The target is an ArsR family transcriptional regulator from Archaea.

Target sequence: MSANASQNTQEQSDRWDPVRELPPSAKLVAKELDHNDRLTQTELAEATLLSTRTIRQAVSRLEAVGAVESRVSFRDARKQLYTLSL

Starting binder sequence: SEELERKAERLRERLLRAAEAAERSIGDFEEFSRRVKELLDAFDDYNEAQWEARDALLAEGSPDARRRLRRIDEEYAEAFERAHRILKEYKRAQ

Modelled complex:
Amino acid sequence: MSANASQNTQEQSDRWDPVRELPPSAKLVAKELDHNDRLTQTELAEATLLSTRTIRQAVSRLEAVGAVESRVSFRDARKQLYTLSL
Amino acid sequence: SEELERKAERLRERLLRAAEAAERSIGDFEEFSRRVKELLDAFDDYNEAQWEARDALLAEGSPDARRRLRRIDEEYAEAFERAHRILKEYKRAQ
């Protein structure tokens, strides 16, 4: 609550509000998706230097708060493409 | 949630030891590579335990649980930054 009081110029939500309380691993993934359109888990792992195990956890939590969406890849239906939905 | 917090603390200590070993080995690429693999495994285990502890503290919701949540998040951020810095060094060495 106290951190929210520092944003005195905005009464509307910040687009990043859904990820504000998440740990750095999830924030790093969200930041990467803001910079790069549509990435697979493997591409996220390469870009963030995190393991695919940690990426799976992070995207699951980001999806739960509505910050990330997944879609099936046109090139490989077994792969998911993740996009920021903020 | 105290049991999950103790588990996360034990895994944090393991991660920090792996980080120290990796840092000491930077001048020897074979050893550094081995230590980075160990670091990644410890990091994955700590990440999962941290999420479990966070979930339990959020569910408890008391003022004390919120203070403990802030503490474990700060501890995680420090350990994350250190481990991630080592991973960046490893990427550069390849």

All structures and binding outcomes described here were computed, not measured.

## Design 1: R54M

The starting binder was the first template, meaning the best design so far. Arg54, on its second helix, hydrogen-bonded to the backbone of target Glu21 and packed against target Pro23. For the R54M variant, the interface was predicted to bind far worse, and the mutation was dropped.

Methionine still reached Pro23, but its side chain has no hydrogen-bond donor, which probably explained much of the loss. Binder Asn47, Trp51 and Phe80 also lost contact with target Thr54, Ala26 and Leu50, respectively.

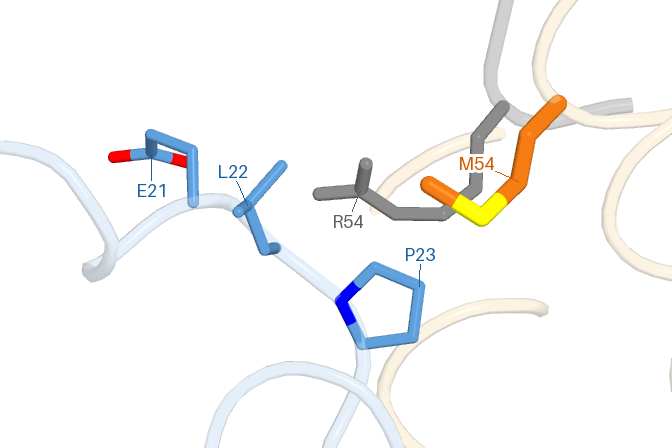
R54M near target Glu21, Leu22 and Pro23, with the old side chain in gray, the new one in orange and target residues in blue. Here and below, any dashes link polar atoms that lie close in one sampled model; some don't hold up in repeat predictions, and the text doesn't count them.

## Design 2: A77R

Ala77, on the binder's third helix, only grazed target Pro24. A77R seemed, in the predictions, to diminish affinity greatly, and alanine was kept.

No reliable bound arrangement emerged, so there were no new contacts to read. A long, charged side chain may simply not have fitted so close to the proline.

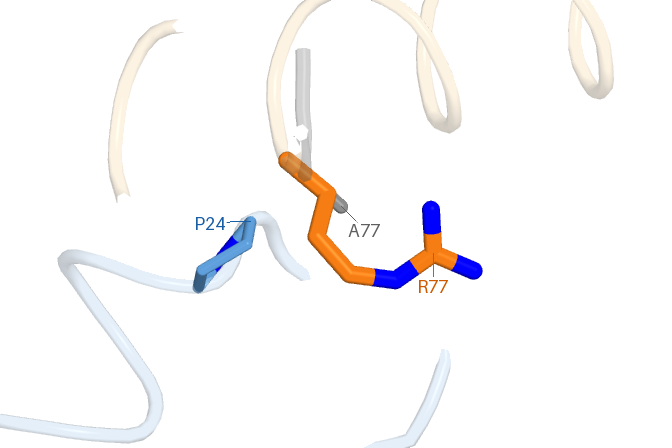
A77R beside target Pro24.

## Design 3: D44N

Consider D44N, on the second helix. The binder's Asp44 hydrogen-bonded to target Ser51 and Thr54 and lay against target Arg53. Relative to the template, predicted affinity was sharply lowered, so Asp44 stayed.

The variant could not be placed on the target with confidence. Asparagine is nearly the size of aspartate, but it is neutral and replaces an accepting oxygen with a donating amide nitrogen. This suggested that the carboxylate itself mattered.

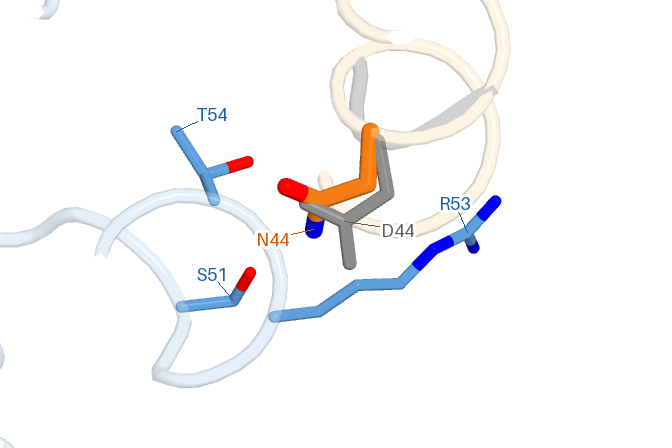
D44N laid onto the template's pose, with target Ser51, Arg53 and Thr54.

## Design 4: D44Q

D44Q put a longer side chain in place of the same aspartate, the partner of target Ser51, Arg53 and Thr54. What it did to modelled binding was weaken it severely, and the template stood.

Again the binding geometry was uncertain. Glutamine is neutral too, and its extra reach evidently did not replace what the carboxylate supplied.

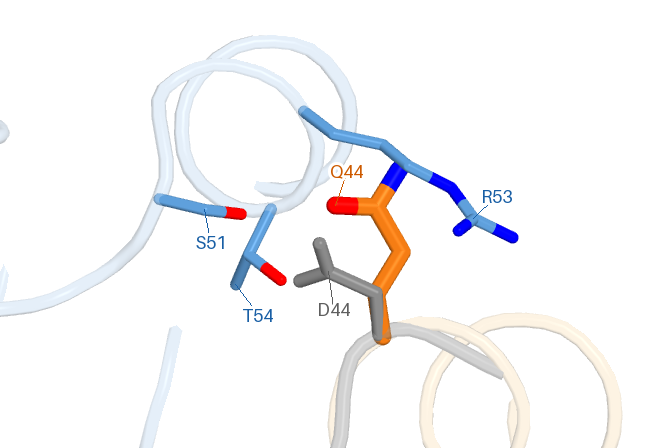
D44Q superimposed on the template's pose, with target Ser51, Arg53 and Thr54.

## Design 5: L87I

Leu87, on the binder's third helix, packed against Leu49 in a target loop. After L87I, the binder showed a large predicted loss in affinity relative to the template, and leucine was retained.

Isoleucine still touched Leu49, while binder Asn47 lost its hydrogen bond to target Thr54. Branching nearer the backbone may have disturbed how the helix sat, but the contacts did not explain so large an effect.

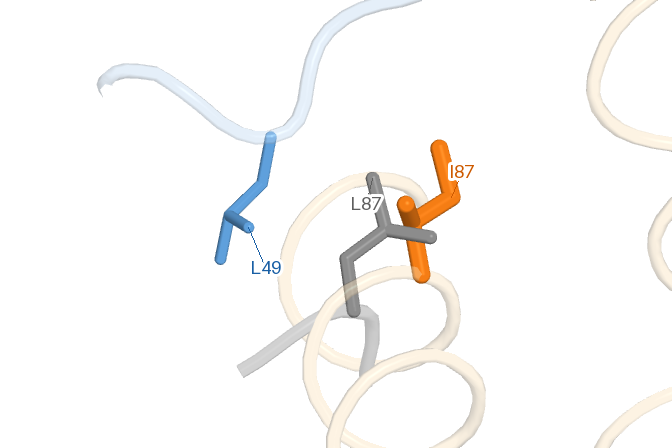
L87I beside target Leu49.

## Design 6: F43L

Phe43, on the binder's second helix, rested on target Leu50. For F43L, the model expected binding to rise, and this design became the template.

Leucine made only glancing contact with Leu50, so added packing did not account for the gain. Perhaps the smaller hydrophobic side chain let its neighbours settle more comfortably. Less contact at one position need not mean a poorer interface.

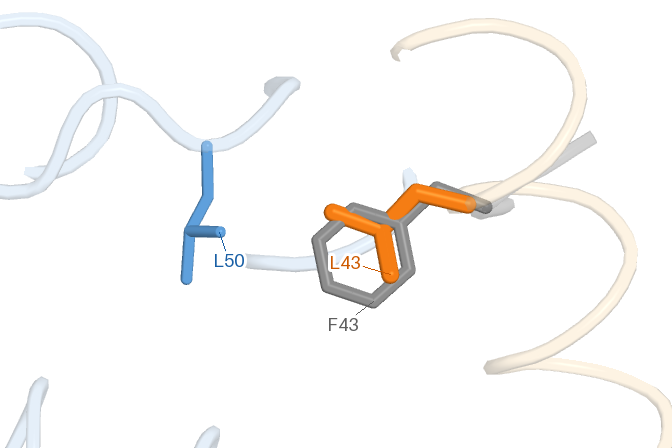
F43L beside target Leu50.

## Design 7: Q50F

Gln50, also on the binder's second helix, had no consistent contact with the target. For the Q50F variant, the interface was predicted to bind better. It became the template, now carrying both F43L and Q50F.

The new ring packed against target Pro23. Binder Tyr76 also gained packing on target Ser25, while Trp51 lost contact with target Ala26. Aromatic faces pair well with proline rings, so the improvement probably came from covering more of this nonpolar patch.

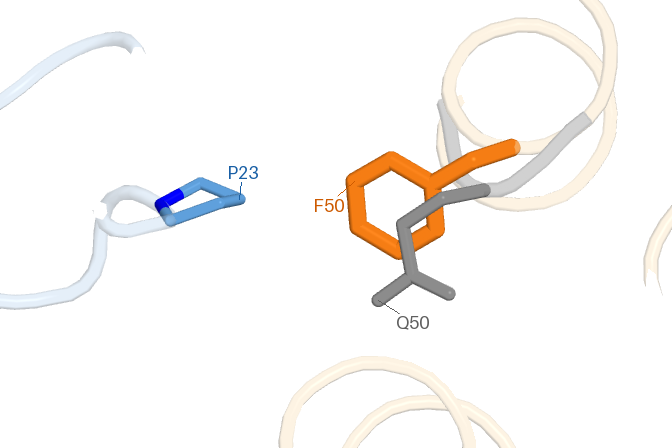
Q50F beside target Pro23.

## Design 8: L16K

Leu16 lay on the binder's first helix, with no lasting contact with the target. L16K seemed to leave predicted affinity intact, and it was not adopted.

Lysine made no regular contact either. Distance from the interface probably explained why such a large chemical change mattered so little.

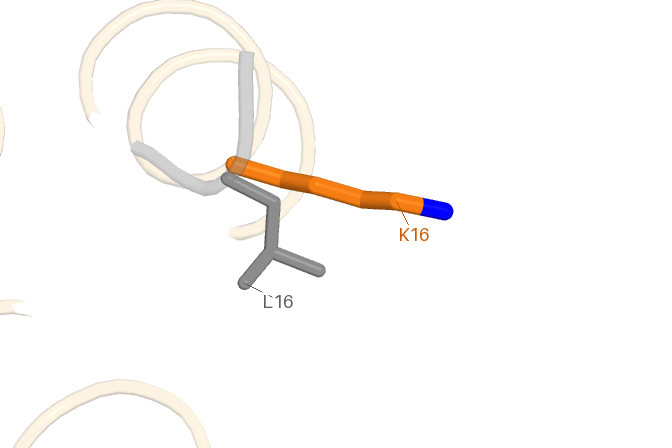
L16K, with no target residue near enough to be drawn.

## Design 9: D44Y

Consider D44Y. In the current template, Asp44 formed a salt bridge with target Arg53, besides packing against it and hydrogen-bonding to target Ser51 and Thr54. Relative to that template, computed affinity was greatly lowered, and the mutation was discarded.

Tyrosine packed against target Arg53 and Gln57, and the binder shifted position. Aspartate's polar contacts disappeared, along with the salt bridges from binder Asp45 and Glu48 to Arg53 and the bond from Asn47 to Thr54. As with the amides, losing the carboxylate was the likely problem, here compounded by bulk.

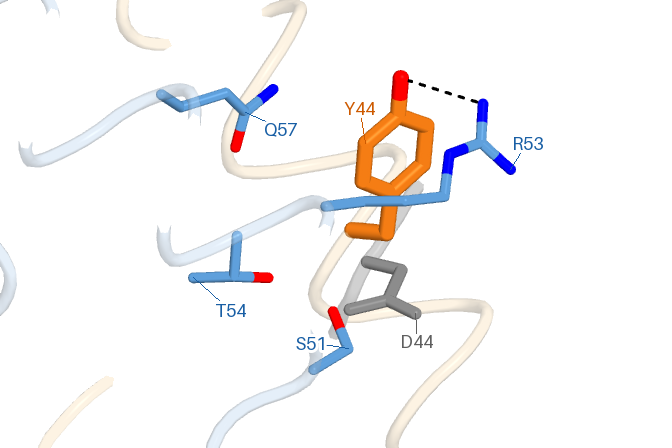
D44Y among target Ser51, Arg53, Thr54 and Gln57.

## Design 10: F50W

F50W enlarged the binder ring that lay against target Pro23. What it did to predicted binding was leave it about as it was, so phenylalanine stayed.

Tryptophan also packed on Pro23, suggesting that either aromatic face could serve. Binder Arg54 lost its packing on that proline, and Asn47 lost its hydrogen bond to target Thr54. That bond had also vanished in much poorer designs, but its loss alone was evidently not decisive.

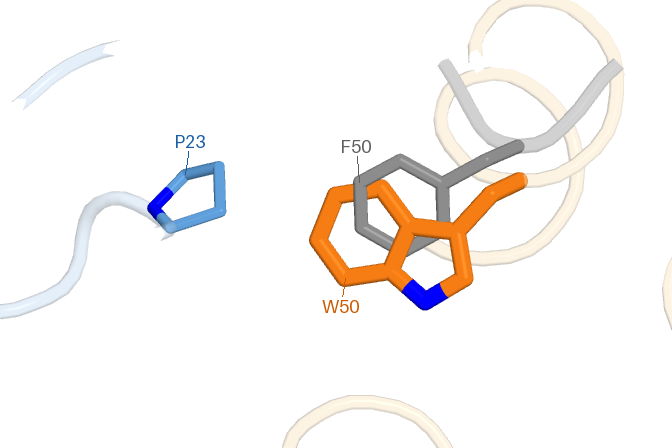
F50W beside target Pro23.

## Design 11: F80L

Phe80, on the binder's third helix, spanned target Pro24, Ser25, Leu28 and Leu50. After F80L, the binder showed a steep loss in modelled affinity against the template, and the mutation was set aside.

Leucine retained Pro24 and Ser25 but reached neither target leucine. Binder Asn47 and Lys88 also lost their contacts with target Thr54 and Leu49, respectively. The larger ring was probably needed to bridge this hydrophobic surface. The same substitution had been favored at position 43, a reminder that surroundings decide what a mutation does.

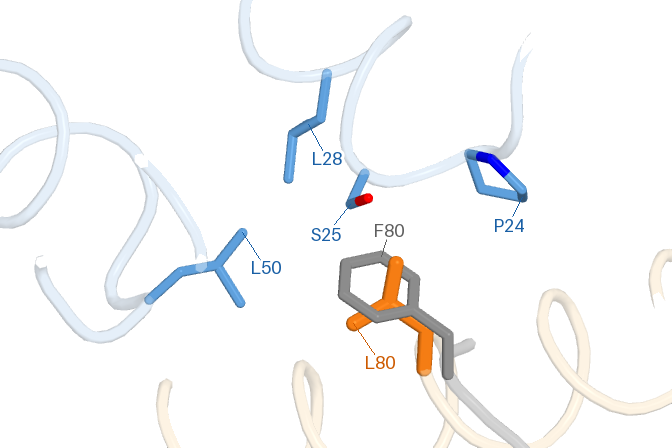
F80L with target Pro24, Ser25, Leu28 and Leu50.

## Design 12: K88R

Lys88, further along the binder's third helix, lay against target Leu49. For K88R, the model expected binding to hold, and the template was unchanged.

Arginine packed on the same leucine. Both side chains have a hydrocarbon stem beneath a charged tip, and the stem was probably what this contact used.

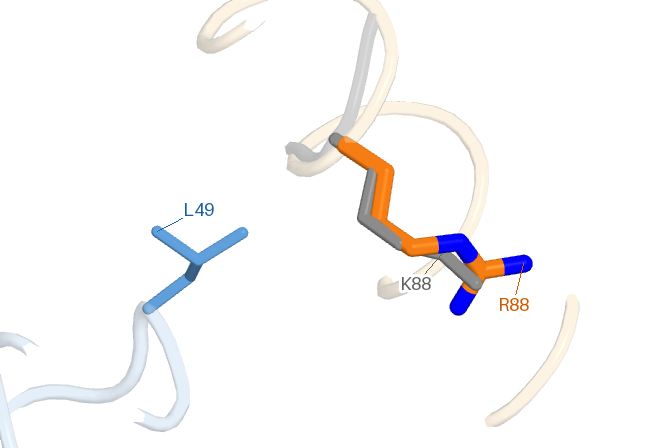
K88R beside target Leu49.

## Design 13: L40F

Leu40, on the binder's second helix, just brushed target Leu49. For the L40F variant, the interface was predicted to bind about the same, and leucine was kept.

Phenylalanine packed on target Leu50 and Ser51. Binder Asn47, Glu48 and Trp51 also gained packing on target Thr54, Arg53 and Ala26, respectively. The site apparently had room for a ring, though the contacts did not reveal why the extra packing brought no benefit.

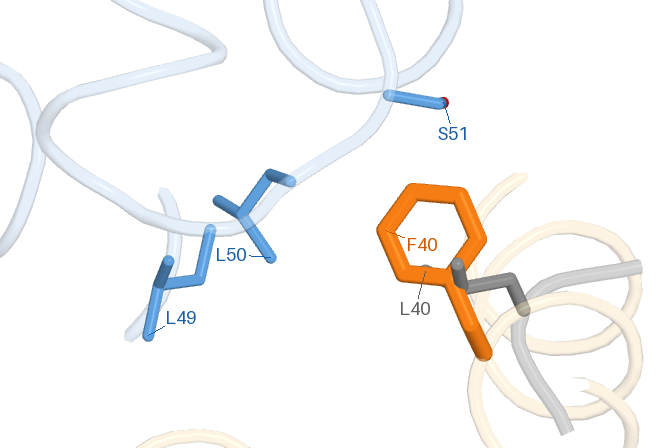
L40F with target Leu49, Leu50 and Ser51.

## Design 14: H84Y

His84, on the binder's third helix, packed against target Leu28 and hydrogen-bonded to the backbone of target Thr48. H84Y seemed to leave computed affinity essentially intact, and it was not carried forward.

Tyrosine preserved both interactions and added packing on target Thr48 and Leu50, while binder Lys88 lost touch with target Leu49. Either ring with a hydrogen-bond donor appeared able to do the job.

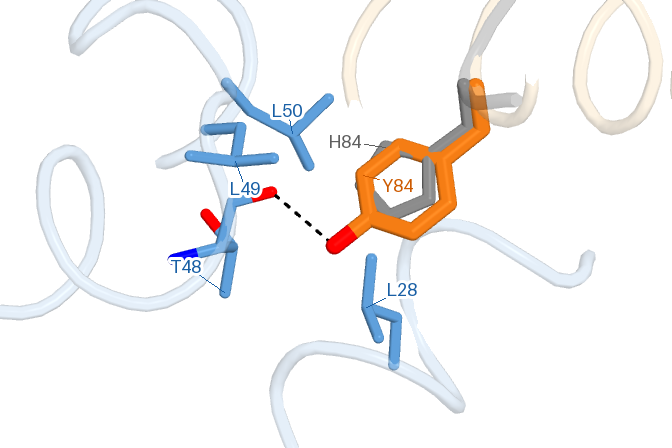
H84Y with target Leu28, Thr48, Leu49 and Leu50.

## Design 15: D45S

Consider D45S, which replaced a second-helix aspartate that formed a salt bridge with target Arg53. Relative to the template, predicted affinity was neither appreciably raised nor lowered, and Asp45 remained.

Serine had no persistent contact with the target. The bridge was probably dispensable because binder Asp44 and Glu48 still paired with Arg53. Neighbouring aspartates could thus differ greatly in importance.

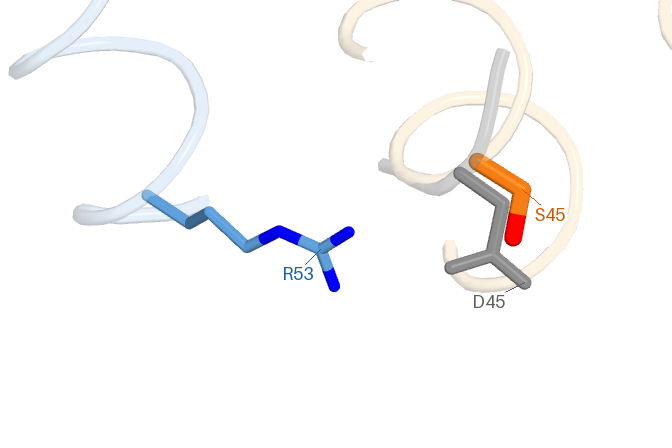
D45S near target Arg53.

## Design 16: F50R

F50R placed a positive charge where the binder's phenylalanine covered target Pro23. What it did to expected binding was weaken it markedly, so Phe50 was retained.

Arginine hardly reached the proline. Binder Arg54 lost its packing there and came close to the like-charged target Arg61. Binder Asn47 switched its hydrogen bond from target Thr54 to Ser25, Tyr76 lost packing on Ser25, and Trp51 gained contact with target Leu22. Since both aromatics were favored here and glutamine was less so, losing the ring on Pro23 was a likely cause, perhaps worsened by charge repulsion.

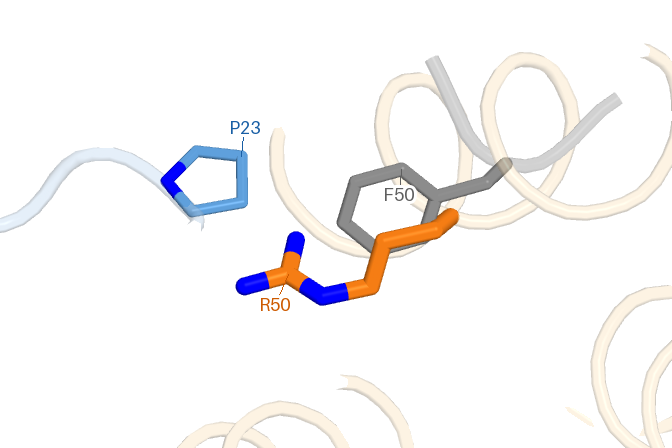
F50R beside target Pro23.

## Design 17: S33K

Ser33, on the binder's second helix, did not engage the target in any sustained way. After S33K, the binder showed approximate parity with the template in predicted affinity, and serine stayed.

The longer lysine found no partner on the target either, presumably because the position was too remote.

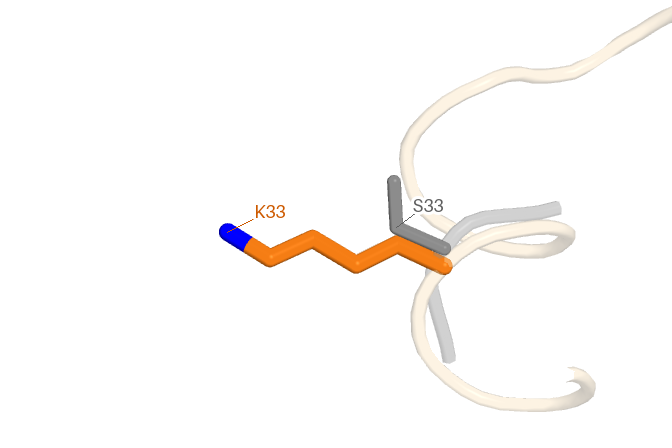
S33K, with no target residue close enough to appear.

## Design 18: R54M

R54M was now made on the template carrying F43L and Q50F, where Arg54 still hydrogen-bonded to the backbone of target Glu21 and packed against target Pro23. For this mutation, the model expected binding to fall a long way, and arginine was kept.

Methionine again held Pro23 without the hydrogen bond, and binder Tyr76 lost packing on target Ser25. The secondary losses differed between the two backgrounds, which pointed to the missing backbone bond as the common cause.

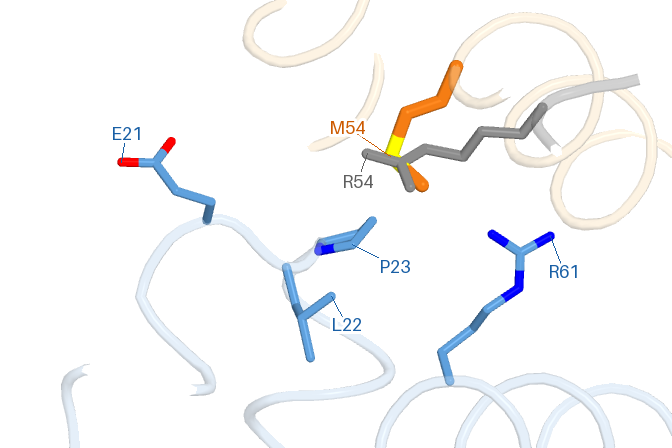
R54M with target Glu21, Leu22, Pro23 and Arg61.

## What the predictions favored

The best design was the one from Design 7, carrying F43L and Q50F. It was predicted to bind far better than the starting binder, with a confidently modelled interface.

Final binder sequence: SEELERKAERLRERLLRAAEAAERSIGDFEEFSRRVKELLDALDDYNEAFWEARDALLAEGSPDARRRLRRIDEEYAEAFERAHRILKEYKRAQ

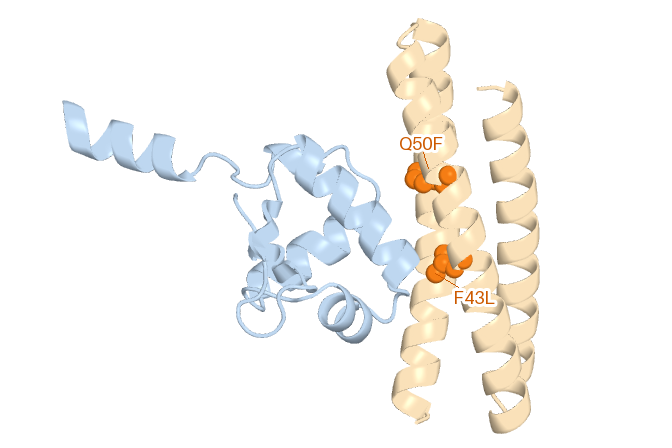
The final complex, with the target in pale blue, the binder in pale orange and side chains that differ from the start as orange spheres.

The binder's second and third helices carried the interface. The predictions favored aspartate at position 44, facing target Ser51, Arg53 and Thr54, and arginine at 54, donating a hydrogen bond to the backbone of target Glu21. On the nonpolar surfaces they favored an aromatic ring at 50 against target Pro23, phenylalanine at 80 reaching target Leu28 and Leu50, and leucine at both 43 and 87. Binder Trp51, Asp55 and Tyr76 also contacted the target, but were never varied.

There was latitude for histidine or tyrosine at binder position 84, lysine or arginine at 88, leucine or phenylalanine at 40, and serine at 45. The changes to avoid, according to the predictions, were removing the carboxylate at 44 or the donor at 54, shrinking Phe80, swapping Leu87 for isoleucine, and placing arginine at 50 or 77, beside the target's prolines.